Engineer: The target is the predicted transcriptional regulator YdeE from Alkalibacterium.

Target sequence: MEYRIVEREAVTLLARVDQFPSEAITDPEKVSYTIPDFWKKSMESGVMQVLEKHAATSDIYGACTPISQEKGTFEFGIGVRHDGSGIPDGYQLWTISSPQWAVFKCIGTDPSSVSETWDMINREFEEQSGYKMLEETDYEFYPEEKEANVFCELWVPVEKQPN

Starting nanobody: QVQLVESGGGLVQAGGSLRLSCAASGRLLSLSDMGWFRQAPGKEREFVAAIIGSGGTTYYADSVKGRFTISRDNAKNTVYLQMNSLKPEDTAVYYCAALFSLYFGPDGDSLPLYWGQGTQVTVSS

Modelled complex:
């Protein structure tokens, strides 16, 4: 499994956010409204055009909070790095940080590469790497300059484990 | 703001060739693959071809396979459609599009986010 360890300063996103039952990740066949449906509906309603007006860079983020055990829900946000301008109605700021990130390339040309990459991460990463995945916001990263046969990057918050 | 500018359309006799170009500029193209669509008079706009990412994977409508080739020059941020063996039924306005990558399929199941203004292609018999 290939990954890189990155240290980065906090990023503040302007994001369109929705809340999902935990089953949208754990058992997506049981939900009627999925994260892909949220992407599609957001794009059809002009979310990207709004985000473009407030973006500091041309990179796109799909950020996912950890599941709230109390509520049985999580949040997913489609966002861009905020340029410090106004906050349009229906959008919010998310500040995302971690001491370190494990960065994985989702190999392929379609969204199935994301779930396949998570399956490998959950199976192998902590056992092989000496890092622990943190229960903090992770994100899909869609850089402006696309790499051939890479759908996106997964940025997973991690910390180094003691020897 | 994303801008897509097509060029290279024109009048050509059946059996001839044309090369269309689409110069792309602007921000937030990172979710975008690039594609060509066309619309004949009185018909709905239809998928022609797409190029995924930096140019590794291409898709074509069945009606143009073997005759049309999509390609990309990443340094110029420009996408091309080479059209050979043109037929009168290829007559249409051709549109460049930036496609939302999460929903692209090879049979035209895609979500165009941005469109060019179109360039006319007319194939005379």
């Amino acid at each position: 499994m290939e990954y890189r360890i990155v240290e980065r300063e906090a990023v503040t996103l302007l994001a369109r956010v929705d809340q999902f039952p935990s089953e949208a990740i754990t058992d997506p066949e049981k939900v009627s409204y999925t994260i892909p449906d949220f992407w599609k509906k957001s794009m059809e309603s002009g979310v990207m055009q709004v985000l473009e007006k407030h973006a500091a860079t041309s990179d796109i983020y799909g950020a996912c909070t950890p599941i709230s055990q109390e509520k049985g829900t999580f949040e997913f946000g489609i966002g861009v790095r905020h340029d410090g301008s106004g906050i349009p109605d229906g959008y919010q700021l998310w500040t995302i940080s971690s001491p370190q990130w494990a960065v994985f390339k989702c190999i392929g040309t379609d969204p199935s590469s994301v779930s396949e990459t998570w399956d490998m991460i959950n199976r192998e990463f902590e056992e092989q790497s000496g890092y622990k995945m943190l229960e903090e916001t992770d994100y899909e990263f869609y850089p402006e300059e696309k790499e051939a046969n890479v759908f996106c990057e997964l940025w997973v918050p991690v910390e180094k484990q003691p020897n | 703001q994303v801008q897509l500018v097509e060029s290279g359309g024109g009048l050509v006799q059946a059996g001839g060739s044309l090369r269309l170009s689409c110069a792309a500029s602007g921000r937030l193209l990172s979710l975008s693959d690039m594609g060509w669509f066309r619309q004949a008079p009185g018909k709905e706009r239809e998928f022609v071809a797409a190029i995924i990412g930096s140019g590794g994977t291409t898709y074509y409508a069945d009606s143009v396979k073997g005759r049309f080739t999509i390609s990309r020059d990443n340094a110029k941020n420009t996408v091309y459609l080479q059209m050979n063996s043109l037929k009168p039924e290829d007559t249409a306005v051709y549109y460049c599009a930036a496609l939302f990558s999460l929903y692209f399929g090879p049979d035209g199941d895609s979500l165009p986010l941005y469109w060019g203004q179109g360039t006319q292609v007319t194939v005379s018999s």

Analyst: All structures and changes in binding here come from computation, not measurement.

Engineer: What happens when the nanobody takes glycine 26 to aspartate, leucine 31 to valine and leucine 102 to valine?

Analyst: The variant scores below the start. In CDR3, Leu102 rests against the target's Trp39, Pro111, Tyr142 and Phe151, while the two CDR1 positions lack steady contacts. The shorter valine may not reach that hydrophobic patch, but the variant has no reliable pose to check.

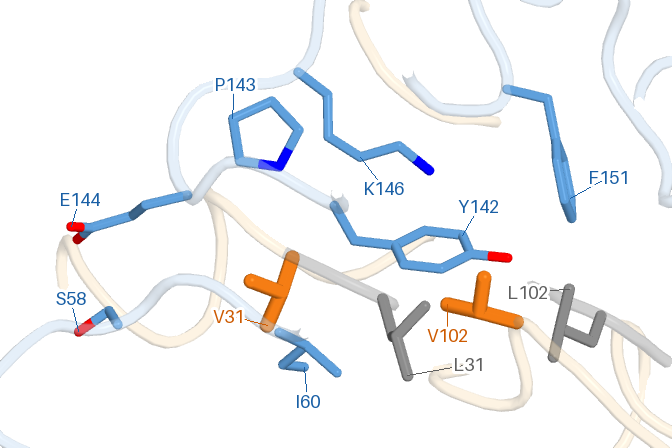
Leucines 102 and 31 to valine, with old side chains gray, new ones orange and target residues, including Tyr142 and Phe151, blue. The close-ups each come from a single predicted structure, whose polar contacts are dashed; the text counts only contacts that most of the models share.

Engineer: And glycine 53 to arginine, tyrosine 103 to phenylalanine and proline 112 to alanine?

Analyst: The predicted effect is positive, making this the current lead. Phe103 lacks tyrosine's hydroxyl, and the hydrogen bond to the target's Pro36 backbone disappears. Arg53, Phe103 and Ala112 only graze the target, but the pose shifts: binder Phe100 gains target Tyr142, and binder Phe104 settles against Pro36 and Trp39. That aromatic packing may outweigh the contacts lost, though no single mutation can take credit.

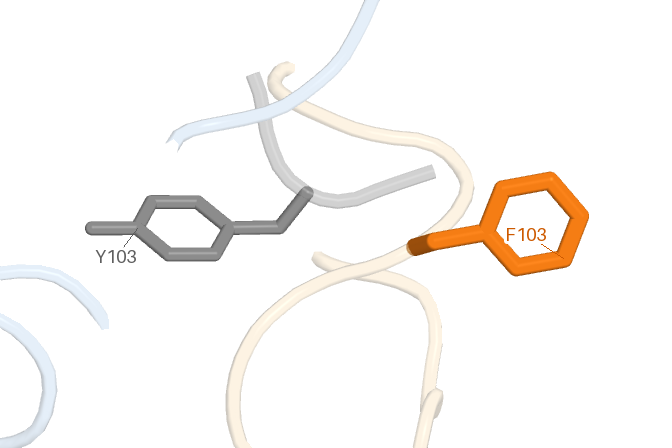
Tyrosine 103 to phenylalanine, with no target residue near enough to draw.

Engineer: From there, what about leucine 28 to phenylalanine, leucine 31 to asparagine and glycine 105 to proline?

Analyst: That scores far below the current lead. Leu28 and Leu31 only brush the target's Ser58 and Lys146, and Gly105 has no steady partner, so contacts explain little. Proline may restrict CDR3's backbone, but the new pose is uncertain.

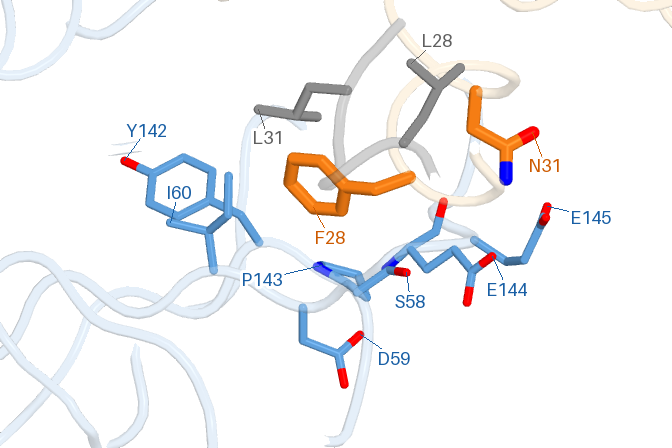
Leucine 31 to asparagine and leucine 28 to phenylalanine, near target Ser58, Ile60 and Tyr142.

Engineer: Suppose leucine 102 to valine accompanies glycine 105 to proline?

Analyst: The pair is predicted to weaken binding greatly. Neither position steadily touches the target in the current lead, and no dependable pose emerges. Both replacements narrow the backbone's options, so loop shape could be the cause.

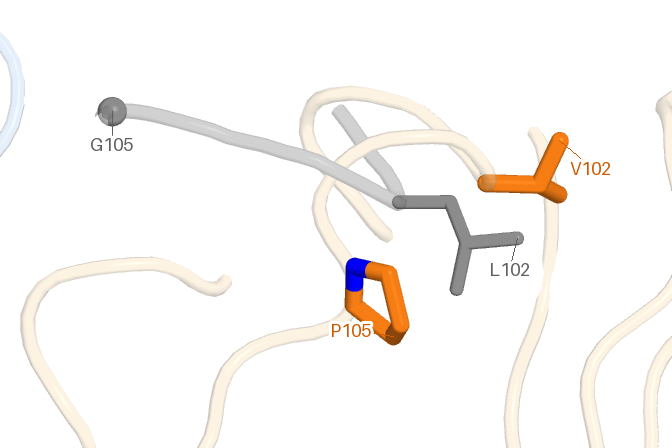
Glycine 105 to proline and leucine 102 to valine, with no target residue within drawing range.

Engineer: How does leucine 28 to phenylalanine fare with serine 101 to proline?

Analyst: The predicted effect is strongly negative. Ser101 in CDR3 lies against the target's Phe151. Proline removes a hydroxyl and a backbone hydrogen-bond donor and might distort the loop, though its contacts cannot be assigned.

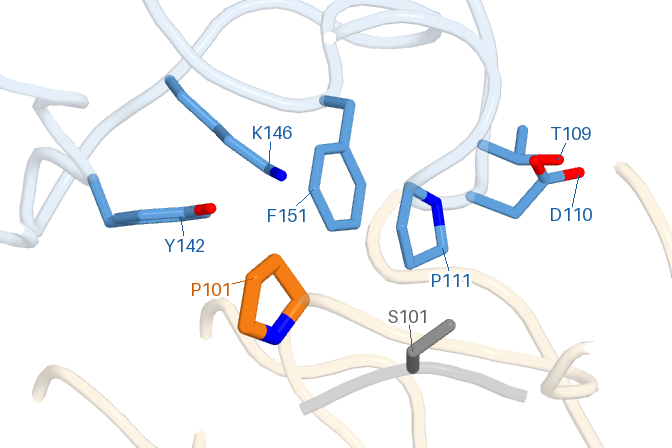
Serine 101 to proline, beside target Pro111, Tyr142 and Phe151.

Engineer: What of leucine 29 to alanine, aspartate 109 to glycine and leucine 113 to valine?

Analyst: This variant scores far below the current lead. Only Leu113 has steady contacts beforehand, nestling against the target's Met43, Met48 and Ile60. Valine may be too short for that greasy surface, although the variant cannot be placed reliably.

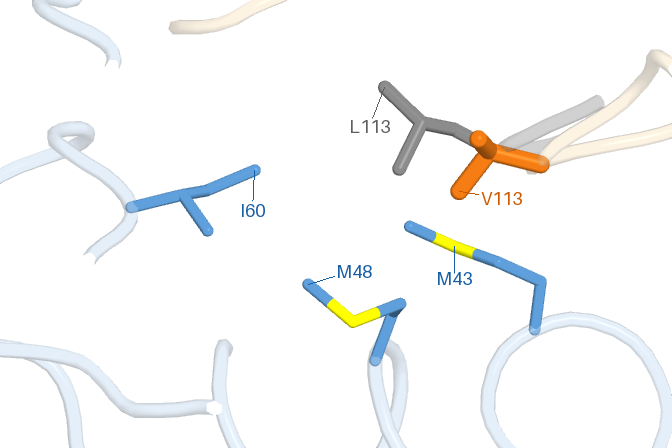
Leucine 113 to valine, with target Met43, Met48 and Ile60.

Engineer: And threonine 57 to serine with leucine 113 to alanine?

Analyst: Binding is predicted to weaken sharply. Thr57 in CDR2 has no steady partner, so suspicion falls on alanine removing most of the side chain that meets the target's methionines. Without a trustworthy pose, that remains an inference.

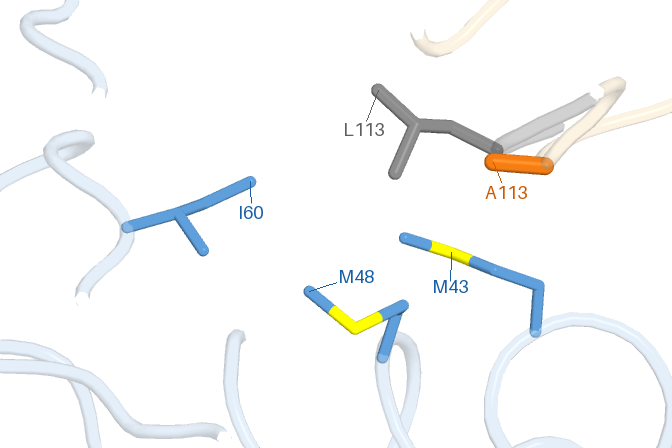
Leucine 113 to alanine, with target Met43, Met48 and Ile60.

Engineer: What follows from serine 30 to glycine, leucine 31 to tryptophan and serine 101 to aspartate?

Analyst: A large negative predicted effect. Ser30 has no steady contact here, Leu31 skims target Lys146, and Ser101 meets target Phe151. The new arrangement is unresolved, but a charge beside that aromatic ring could be costly, as could extra bulk or flexibility in CDR1.

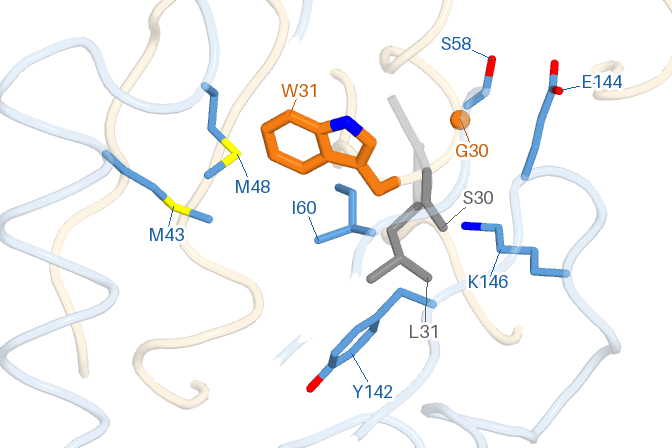
Leucine 31 to tryptophan and serine 30 to glycine, near target Ile60, Tyr142 and Lys146.

Engineer: Consider arginine 53 to leucine, phenylalanine 103 to valine and leucine 113 to phenylalanine.

Analyst: Together they score far below the current lead. Arg53 and Phe103 touch the target only lightly, whereas Leu113 sits on its methionine patch. A rigid ring may fit there poorly despite being hydrophobic, though no clear pose confirms it.

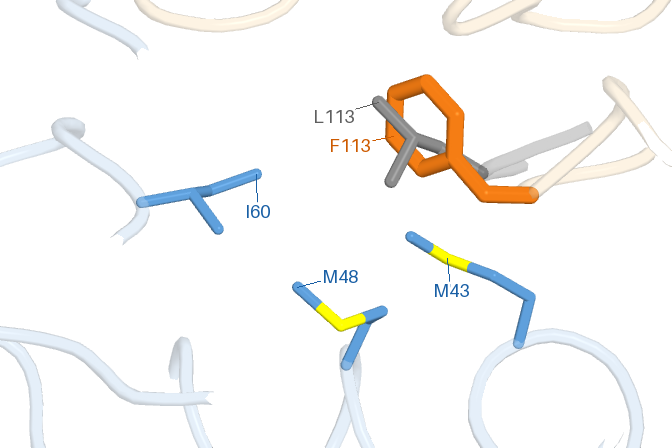
Leucine 113 to phenylalanine, with target Met43, Met48 and Ile60.

Engineer: How about leucine 111 to tyrosine, leucine 113 to methionine and tyrosine 114 to arginine?

Analyst: These are predicted to weaken binding severely. Alongside Leu113, Leu111 leans on the target's Trp39, Lys40 and Met43, and Tyr114 hydrogen-bonds to its Glu52. Arginine could in principle pair with glutamate, but no convincing pose forms, perhaps because the mutations reshape this whole helix-facing stretch.

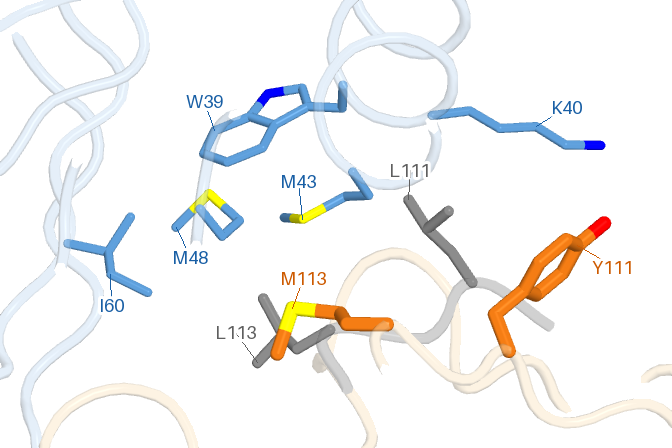
Leucine 111 to tyrosine and leucine 113 to methionine, near target Trp39, Lys40 and Met43.

Engineer: What about leucine 28 to phenylalanine, serine 54 to threonine and leucine 111 to valine?

Analyst: This scores above the current lead and replaces it. The pose shifts, and where Leu28 only brushes target Ser58, Phe28 lies against Met48, Glu52, Ala55 and Ser58. Thr54 forms a backbone-to-backbone hydrogen bond with target Asn149, and Val111 keeps the target's Lys40 and Met43 while trading Trp39 for Glu44. The larger ring at 28 plausibly helps, but it also appears in two much poorer variants, so its companions matter.

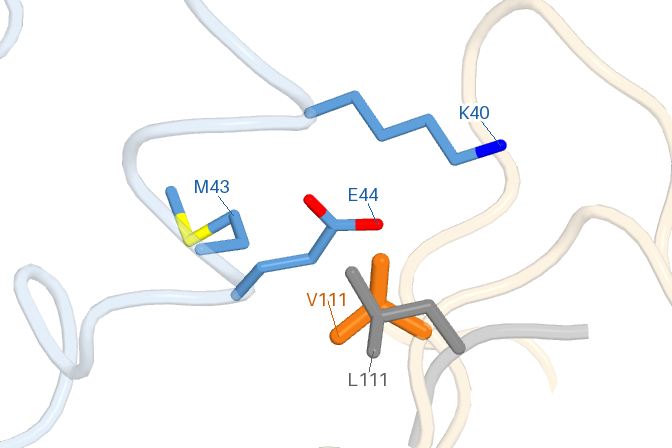
Leucine 111 to valine, with target Lys40, Met43 and Glu44.

Engineer: On that background, what do isoleucine 52 to threonine and serine 101 to proline do?

Analyst: Their predicted effect is strongly negative. Ile52 in CDR2 rests on target Thr109, while Ser101 now lacks a steady contact. The smaller, polar threonine may lose that packing, or proline may strain CDR3; the pose is too uncertain to tell.

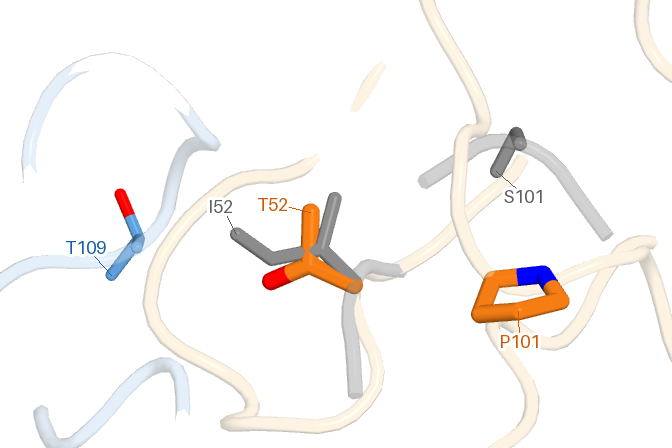
Serine 101 to proline and isoleucine 52 to threonine, with target Thr109.

Engineer: And serine 32 to tyrosine with aspartate 109 to glutamate?

Analyst: They are predicted to strengthen binding, and both join the current lead. Glu109 turns a glancing contact with target Lys40 into a hydrogen bond through its own backbone, while Tyr32 merely grazes target Met48. In CDR1, Arg27 and Ser30 gain hydrogen bonds to the target backbone at Glu52 and Pro143, and Phe28 reaches target Asp59, though Leu31 loses packing. The benefit may therefore be partly indirect.

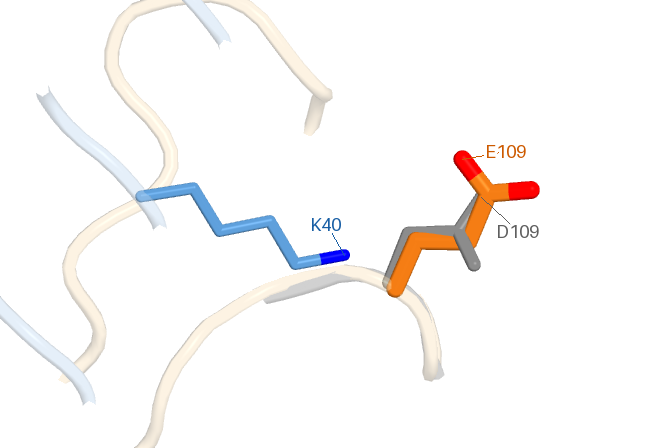
Aspartate 109 to glutamate, with target Lys40.

Engineer: What happens with isoleucine 52 to threonine, leucine 102 to valine and glycine 108 to glutamate?

Analyst: The variant scores far below the current lead. Leu102 now sits against the target's Tyr142 and Phe151, Ile52 just skims its Thr109, and Gly108 has no steady partner. Valine could loosen that packing or alter the loop, but the new contacts are unknown.

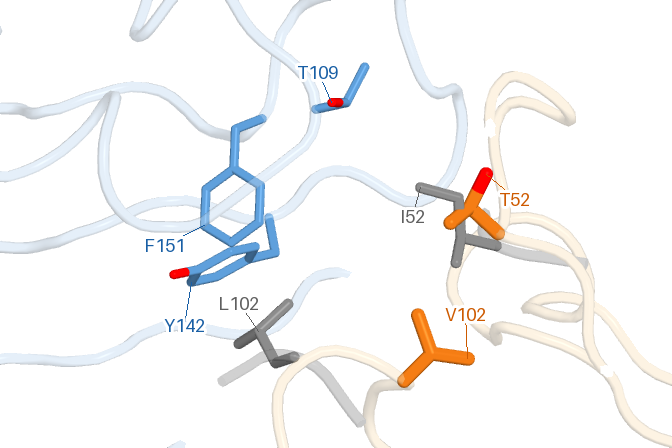
Leucine 102 to valine and isoleucine 52 to threonine, with target Thr109, Tyr142 and Phe151.

Engineer: And isoleucine 52 to threonine, threonine 57 to serine and leucine 102 to valine?

Analyst: Again the predicted effect is strongly negative, and the pose is unsettled. Thr57 has no steady contact to lose. The drop recurs without Glu108, which points toward the shared mutations at 52 and 102 without separating them.

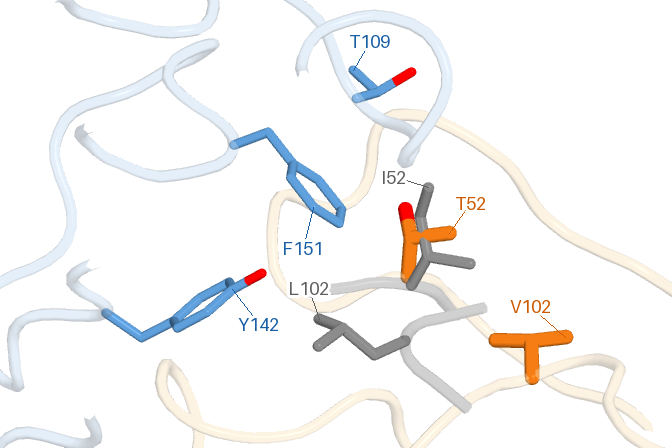
Target Thr109, Tyr142 and Phe151 beside leucine 102 to valine and isoleucine 52 to threonine.

Engineer: Which design comes out best overall?

Analyst: The current lead, which scores far above the start and has a confidently predicted interface. It carries Phe28, Tyr32, Arg53, Thr54, Phe103, Glu109, Val111 and Ala112.

Final sequence: QVQLVESGGGLVQAGGSLRLSCAASGRFLSLYDMGWFRQAPGKEREFVAAIIRTGGTTYYADSVKGRFTISRDNAKNTVYLQMNSLKPEDTAVYYCAALFSLFFGPDGESVALYWGQGTQVTVSS

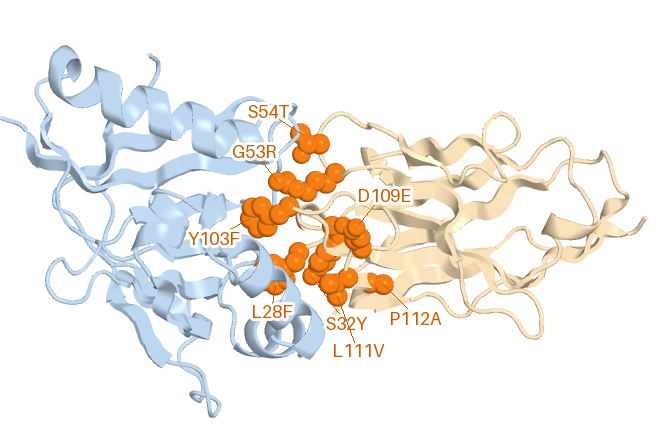
The final complex, with the target pale blue, the binder pale orange and side chains that differ from the start as orange spheres.

Engineer: So what does this target want from a binder?

Analyst: The predictions favor a hydrophobic CDR3. Phenylalanines at 100, 103 and 104 cover the target helix bearing Pro36, Trp39 and Met43, and Leu102 meets the target's Tyr142 and Phe151. Aliphatic Val111 and Leu113 share target Met43. In CDR1, aromatic Phe28 covers the target surface around Met48, Ile60 and Val80.

Polar groups complete the modelled interface. Arg27, Ser30 and Arg53 hydrogen-bond to the target's backbone, Tyr114 to its Glu52, and the backbone of Glu109 to its Lys40.

The predictions disfavor variants with proline at binder position 101 or 105, valine at 102, threonine at 52, or replacements for Leu31 or Leu113. None of these mutations appears alone, so each warning rests on a recurring pattern rather than an isolated effect.